# Nanobody design against a secondary thiamine-phosphate synthase enzyme

The target is a secondary thiamine-phosphate synthase enzyme from unclassified Chloroflexota.

Target sequence: MVSLRQLSVPTSKAPQFVDITDAVQREVEASGVREGVALLRSRHTTAALTCTEGDPTIHEDCLELLREQMPLSRRYRHSYEGAENAVAHLAGMMVFGESTWAPIRDGKLDLGTWQRLFLVELFEPRTRTVDVAILGE

Starting nanobody, numbered sequentially along the chain: QVQLQESGGGLVQAGGSLRLSCAASGSISSFDTMGWYRQAPGKQRELVAVINGGEIIYADSVKGRFTISRDNAKNTVYLQMDSLRPEDTAVYYCNAFTLDGGGQDYWGQGTQVTVSS

This is the structural model for those sequences.
């Protein structure tokens, strides 16, 4: 069975980690898949996906380090759309990535104790689209 | 083909109220998300309130003071702003979003809200 669904994820600020774990779990439940995988893909080059701990202090540390490595004051060849846009693209491709996944077991996302699924807003707050492909039985 | 028209902005005294409205017109009959964002001078744009499907999301700074509502028949979203503060001064932008075509969003031109102390 293959279920292809989409999530609309409003973001409130940038940068921001938005916990989407429960939204993805609802899509797993709606699919009726008990054993399989959930594959997630951001439809945006300026909003990323990651699987990490749901602790805001480590998210804050991550964003502080990101700003140090990719400062807005640096000249980027892509800056013709602004430095914020250039950094958002670079962070998406170098630090996070556009996709992540989780196993499905007993109709639930089979995550480690500390793992949550996040959409990472990197540019400016808006509604983002995430593809959710659910494969299994 | 989609146009968003905001109205209801203006100058108001602190503690006062304003009601913003935004009507969507054009080829799209319904949206998955409608709502409001704002941008103050020298600050990044931020979410104020959105209706996303059946869920309402408010920024923490406006909870209890602002109320979002939607008239689906008119493709119109409203923002009731009570107990206004000087820090609410910003340009308020209407936003509408549909999952069609993998996600499309539309923005109004913005309406100025100025809260004097």
């Amino acid at each position: 069975m293959v279920s292809l669904r989409q999530l609309s994820v409003p973001t409130s600020k940038a940068p921001q980690f938005v916990d989407i774990t429960d939204a993805v779990q609802r899509e797993v439940e709606a699919s009726g898949v008990r054993e399989g995988v959930a594959l997630l893909r951001s439809r945006h080059t300026t909003a990323a996906l990651t699987c990490t701990e749901g602790d805001p202090t480590i998210h804050e540390d991550c964003l502080e380090l990101l700003r140090e490595q990719m400062p807005l004051s640096r000249r980027y060849r892509h800056s013709y759309e602004g430095a914020e846009n250039a950094v958002a693209h670079l962070a998406g491709m170098m630090v996070f990535g556009e996709s992540t996944w989780a196993p499905i077991r007993d109709g639930k996302l089979d995550l480690g104790t500390w793992q949550r699924l996040f959409l990472v807003e990197l540019f400016e707050p808006r509604t983002r689209t995430v593809d959710v492909a659910i494969l299994g039985e | 083909q989609v146009q968003l028209q905001e109205s209801g902005g203006g100058l108001v005294q602190a503690g006062g109220s304003l009601r913003l409205s935004c009507a969507a017109s054009g080829s799209i009959s319904s949206f998955d998300t409608m709502g409001w964002y704002r941008q103050a001078p020298g600050k990044q744009r931020e979410l104020v309130a959105v209706i996303n499907g059946g869920e309402i999301i408010y920024a923490d700074s406006v909870k209890g003071r602002f109320t979002i509502s939607r008239d689906n028949a008119k493709n119109t979203v409203y923002l009731q702003m009570d107990s206004l503060r000087p820090e609410d001064t910003a340009v308020y932008y209407c936003n509408a979003f549909t999952l069609d075509g993998g996600g499309q969003d539309y923005w109004g031109q913005g309406t100025q809200v100025t809260v004097s102390s």

All structures and binding changes described here were predicted by computer, not measured.

## Round 1: G102T

G102T, in the binder's CDR3, came out behind the starting design in the prediction. The glycine backbone had hydrogen-bonded to target R43 and T129, whereas threonine only grazed them. A β-branched side chain restricts the backbone, which may have made those bonds harder to form.

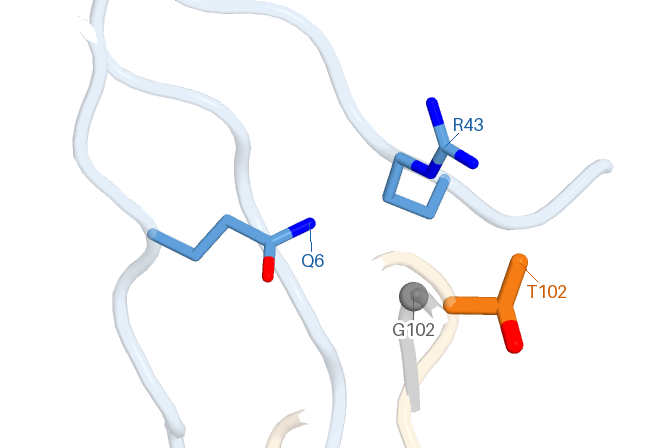
G102T near target Q6 and R43, with the old side chain in gray, the new one in orange and target residues in blue. Throughout, dashed lines are the polar contacts of just the one model drawn; a bond that most other predictions lack is treated as absent in the text.

## Round 2: N52L/G102W/D105Y

With N52L in CDR2 and G102W/D105Y in CDR3, predicted affinity fell sharply. In the parent, still the starting design, N52 hydrogen-bonded to target S8, G102 bonded to target R43 and T129, and D105 formed a salt bridge with target R126. The variant could not be placed reliably, so the effects of these bulkier, more hydrophobic residues could not be separated.

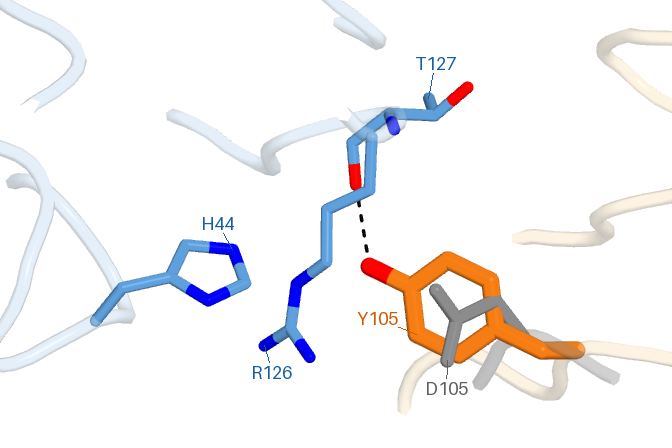
D105Y with target H44, R126 and T127.

## Round 3: I57Y

The CDR2 substitution I57Y was predicted to destabilize the complex severely. Isoleucine had rested against target P10, a nonpolar ring well suited to an aliphatic partner. Tyrosine may have been too large there, although the model offered no trustworthy arrangement in which to check.

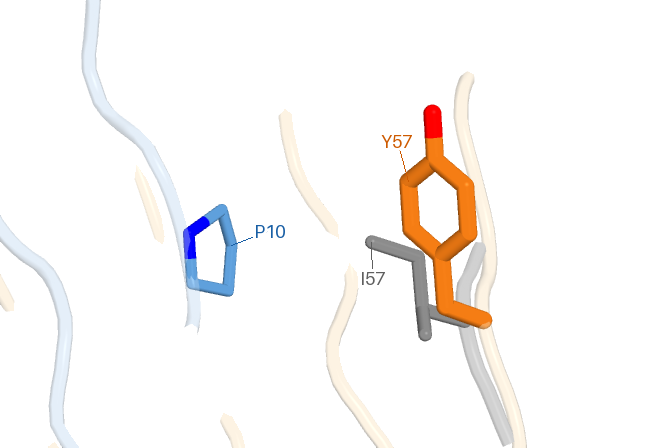
I57Y beside target P10, with the variant overlaid on the parent's pose.

## Round 4: T33L

T33L, in CDR1, gave a predicted gain and became the parent. Threonine had brushed target S8 and T127; leucine did likewise and also reached target P10. Meanwhile, binder N52 lost its hydrogen bonds to S8 and its packing against P10. Extra nonpolar surface near the proline may have helped, but these contacts do not readily explain the gain.

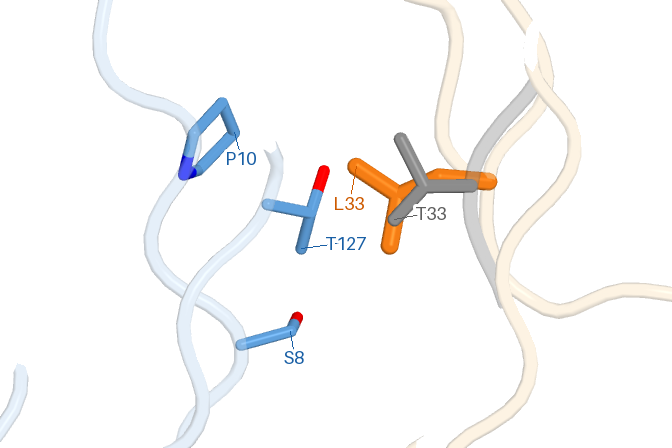
T33L among target S8, P10 and T127.

## Round 5: F97L/L99T/G102E

The CDR3 combination F97L/L99T/G102E was expected to be a far weaker binder. In the parent, F97 lay against target S8 and T127, L99 skimmed the neighboring strands, and G102 bonded to target R43. No dependable binding mode emerged. Losing either the aromatic ring or the flexible glycine could have contributed.

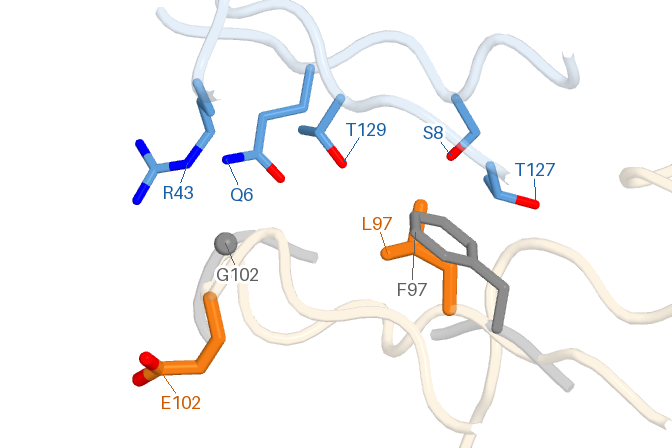
F97L and G102E with target Q6, S8, R43, T127 and T129.

## Round 6: F97Y

F97Y alone produced a predicted loss. Tyrosine kept the ring's contacts with target S8 and T127 and added a hydrogen bond to target T129. The contacts therefore leave the loss unexplained, though the new bond may not have repaid the cost of taking a hydroxyl out of water.

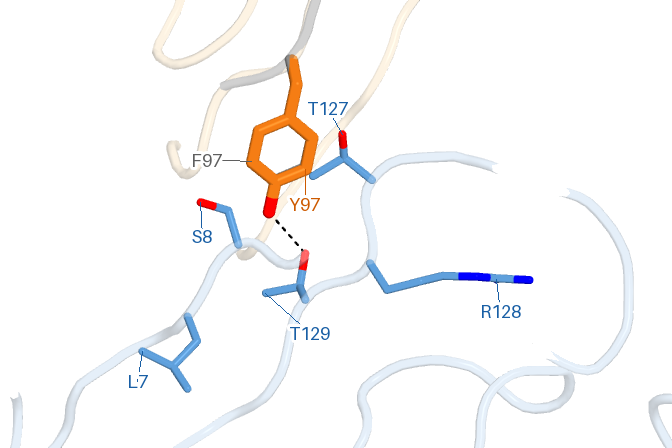
F97Y with target L7, S8, T127, R128 and T129.

## Round 7: D105Y

On its own, D105Y came out far behind the parent in the prediction. It replaced the salt-bridge partner of target R126 with a large, neutral ring, and the resulting complex was too uncertain to interpret. Lost charge, added bulk or both could have been responsible.

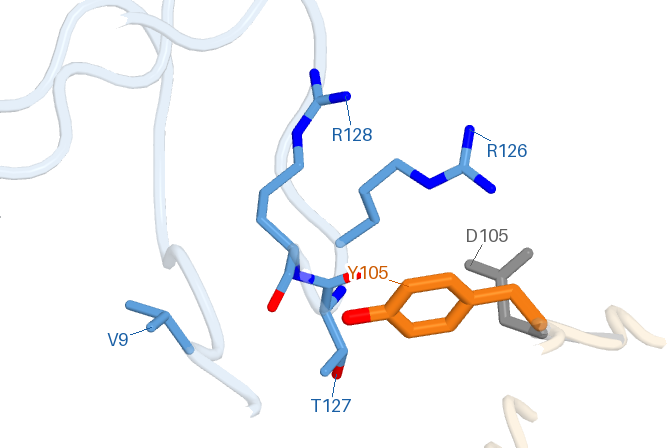
D105Y, overlaid on the parent's pose, with target V9, R126, T127 and R128.

## Round 8: N52Q/G54D/F97H

Predicted affinity fell with N52Q/G54D/F97H. In CDR2, Q52 met target S8 as lightly as asparagine had, and position 54 made no lasting contact before or after. H97 preserved the packing against target S8 and T127 and bonded to target T129.

Elsewhere, binder Q44 and L99 gained contacts with target P125 and Q6, respectively, but framework L47 lost its backbone hydrogen bond with target S12, and binder R45 its packing against target E124. Those losses may have outweighed the additions.

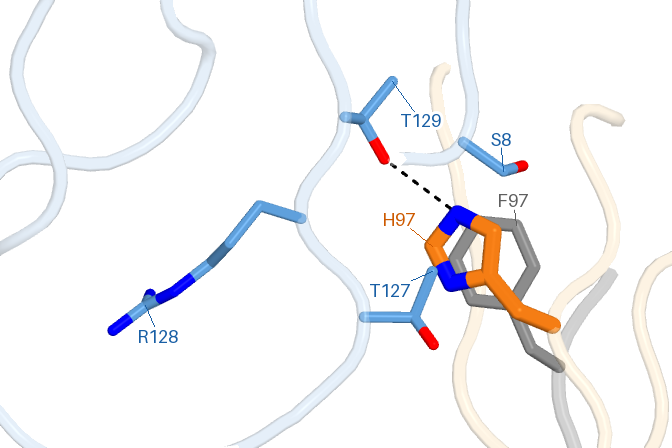
F97H with target S8, T127, R128 and T129.

## Round 9: I57L/G102R/D105E

I57L/G102R/D105E led to a large predicted loss. The parent's I57 lightly touched target P10, G102 bonded to target R43, and D105 paired with target R126. The variant's position on the target was unresolved. Two substitutions were conservative, while G102R brought a positive charge toward R43, making it a plausible but unproven cause.

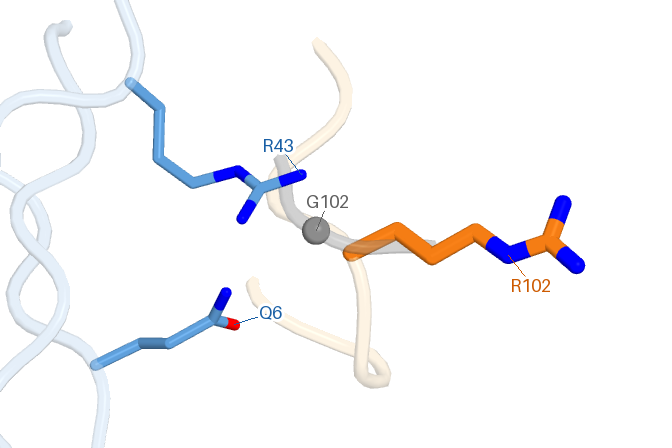
G102R near target Q6 and R43.

## Round 10: L33F/G102L/D105Y

L33F/G102L/D105Y was predicted to destabilize the complex greatly. It enlarged residues that had sat near target P10, R43 and R126, respectively, and left no credible docked structure. Because D105Y had been so costly alone, the result said little about the other two substitutions.

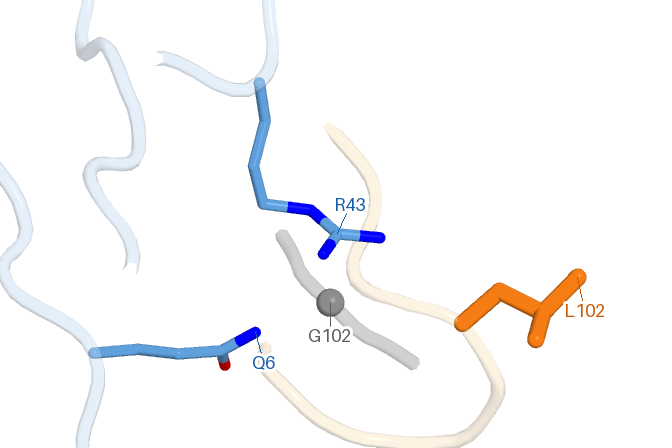
G102L near target Q6 and R43, superimposed on the parent's pose.

## Round 11: D105N

With D105N, predicted affinity rose, and the substitution was carried forward. The salt bridge with target R126 gave way to packing against R126 and T127 and a hydrogen bond to the T127 backbone. Binder G102 also regained its bond to target T129, while binder R45 lost packing against target E124.

Asparagine is about the size of aspartate but can donate hydrogen bonds, which probably suited the exposed strand backbone. Negative charge thus appeared dispensable here, pointing to bulk as the likelier problem with tyrosine.

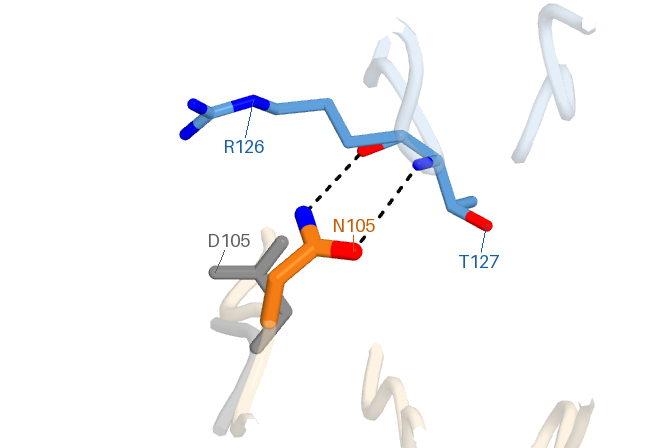
D105N beside target R126 and T127.

## Round 12: N95S/L99R/N105D

The CDR3 substitutions N95S/L99R/N105D left predicted affinity essentially unchanged, and the parent was kept. S95 lost asparagine's faint contact with target T127, and R99 only brushed target Q6 and S8. D105 restored the salt bridge with target R126 at the expense of the T127 backbone bond, and binder G102 let go of target T129. The other substitutions may have offset the reversion, but neither was tested alone.

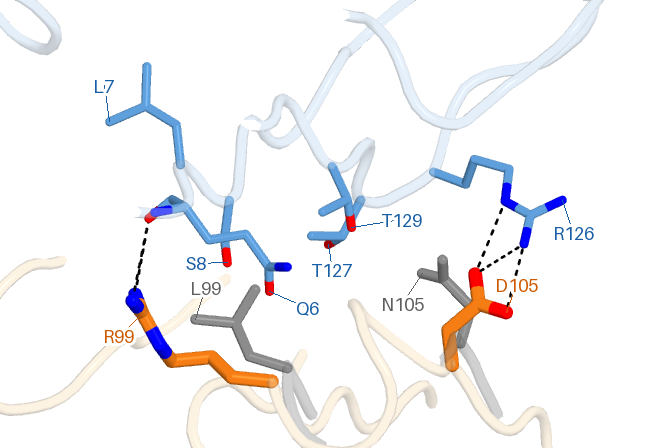
N105D and L99R with target Q6, L7, S8, R126, T127 and T129.

## Round 13: N95Y

N95Y was expected to be a much weaker binder. Where asparagine had hardly reached target T127, tyrosine pressed against it and hydrogen-bonded to its side chain and backbone. Framework Y37 and Q44 also gained bonds to the backbone of target T11 and A14, respectively.

However, the salt bridge from binder R45 to target E124 disappeared, as did binder Y37's packing against target R126 and binder G102's bond to target R43. The large ring seems to have shifted the nanobody away from more valuable contacts.

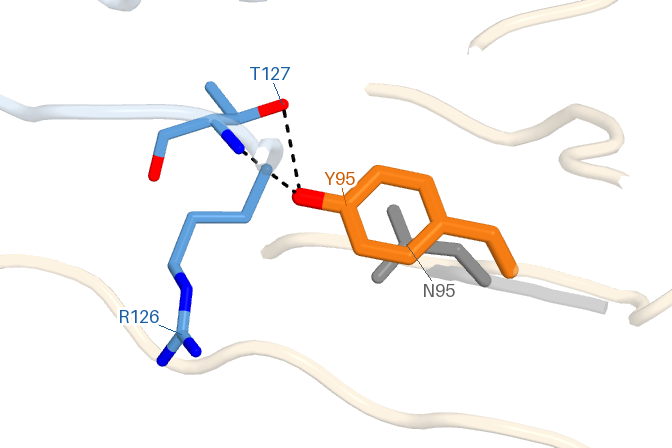
N95Y beside target R126 and T127.

## Round 14: L33T/N52Q/F97H

L33T/N52Q/F97H came out ahead in the prediction and became the parent. Restoring T33 gave up leucine's packing against target P10, but Q52 took up contact with that proline and bonded to the target S8 backbone, where N52 had no longer been engaged. H97 lay against target T127 and bonded to target T129, while binder G102 lost its own bond to T129. Binder D32 gained a hydrogen bond to target S8.

N52Q/F97H had also appeared in the round 8 loss, alongside L33, D54 and D105. The smaller T33 may have left room for glutamine, but no substitution could be credited individually.

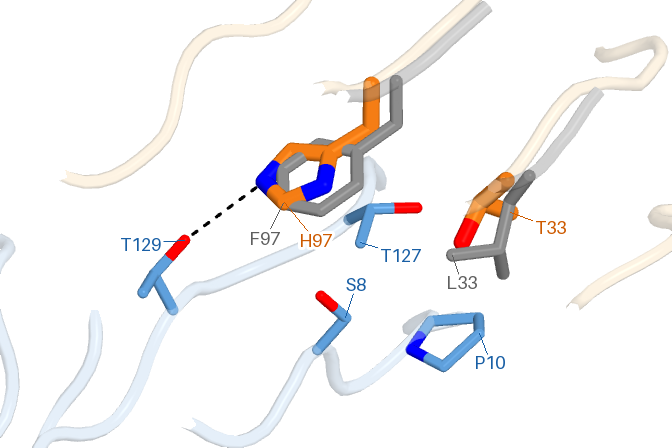
F97H and L33T with target S8, P10, T127 and T129.

## Round 15: N105S

N105S brought a predicted loss. Asparagine had leaned on target R126 and bonded to the target T127 backbone; serine made only glancing contact with either. It was probably too short, and renewed packing between binder R45 and target E124 did not compensate.

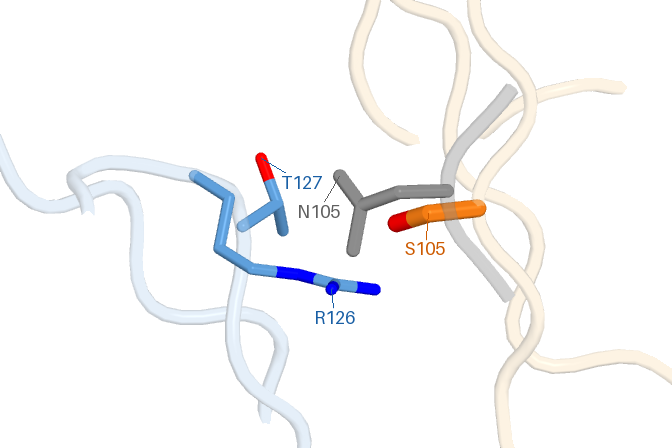
N105S beside target R126 and T127.

## Round 16: Q52M

Q52M was predicted to destabilize the complex. Methionine fitted against target S8 and P10 but lacked glutamine's hydrogen bond to the S8 backbone. Since the side chains are similar in length, the amide was probably what mattered.

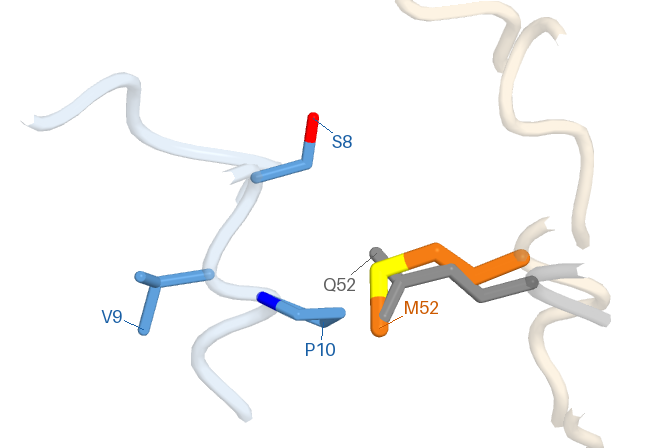
Q52M with target S8, V9 and P10.

## The final design

The best design came from round 14 and differed from the start by N52Q/F97H/D105N. Its interface was modelled with confidence, and it was expected to be a far stronger binder than the starting nanobody.

Final sequence: QVQLQESGGGLVQAGGSLRLSCAASGSISSFDTMGWYRQAPGKQRELVAVIQGGEIIYADSVKGRFTISRDNAKNTVYLQMDSLRPEDTAVYYCNAHTLDGGGQNYWGQGTQVTVSS

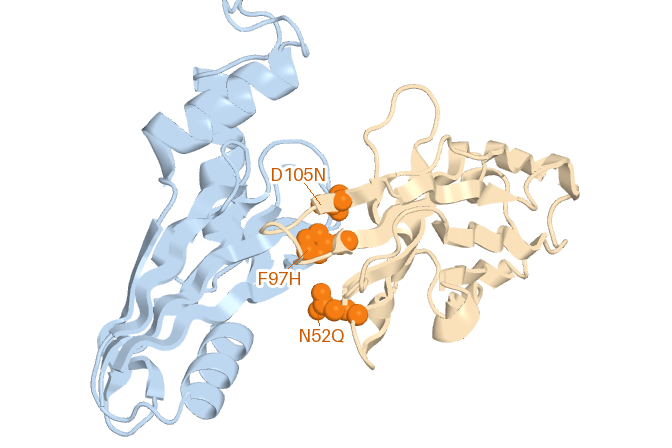
The whole final complex, with the target in pale blue, the binder in pale orange and side chains that differ from the start as orange spheres.

## What this target wants from a binder

The predictions favored medium-length amides that reach the target's strand backbone: binder Q52 at S8 and binder N105 at T127. They favored aliphatic residues, binder V50 and I57, beside target P10, and glycine at binder position 102 beside target R43. Binder H97 against target T127 and T129, and D32 with T33 near target S8, belonged to the best combination, though their separate contributions remained uncertain.

The binder's framework carried much of the remaining modelled interface. R45 supplied a positive charge for target E124, L47 paired its backbone with target S12, and the aromatic Y37 and W107 lay against target R126.

The predictions disfavored tyrosine at binder positions 57, 95 and 105 strongly, and at 97 more moderately. They also went against serine at 105, methionine at 52 and every variant that replaced G102, although only threonine was tested alone there. Overall, they favored modestly sized polar groups that added backbone hydrogen bonds while preserving the framework's main contacts.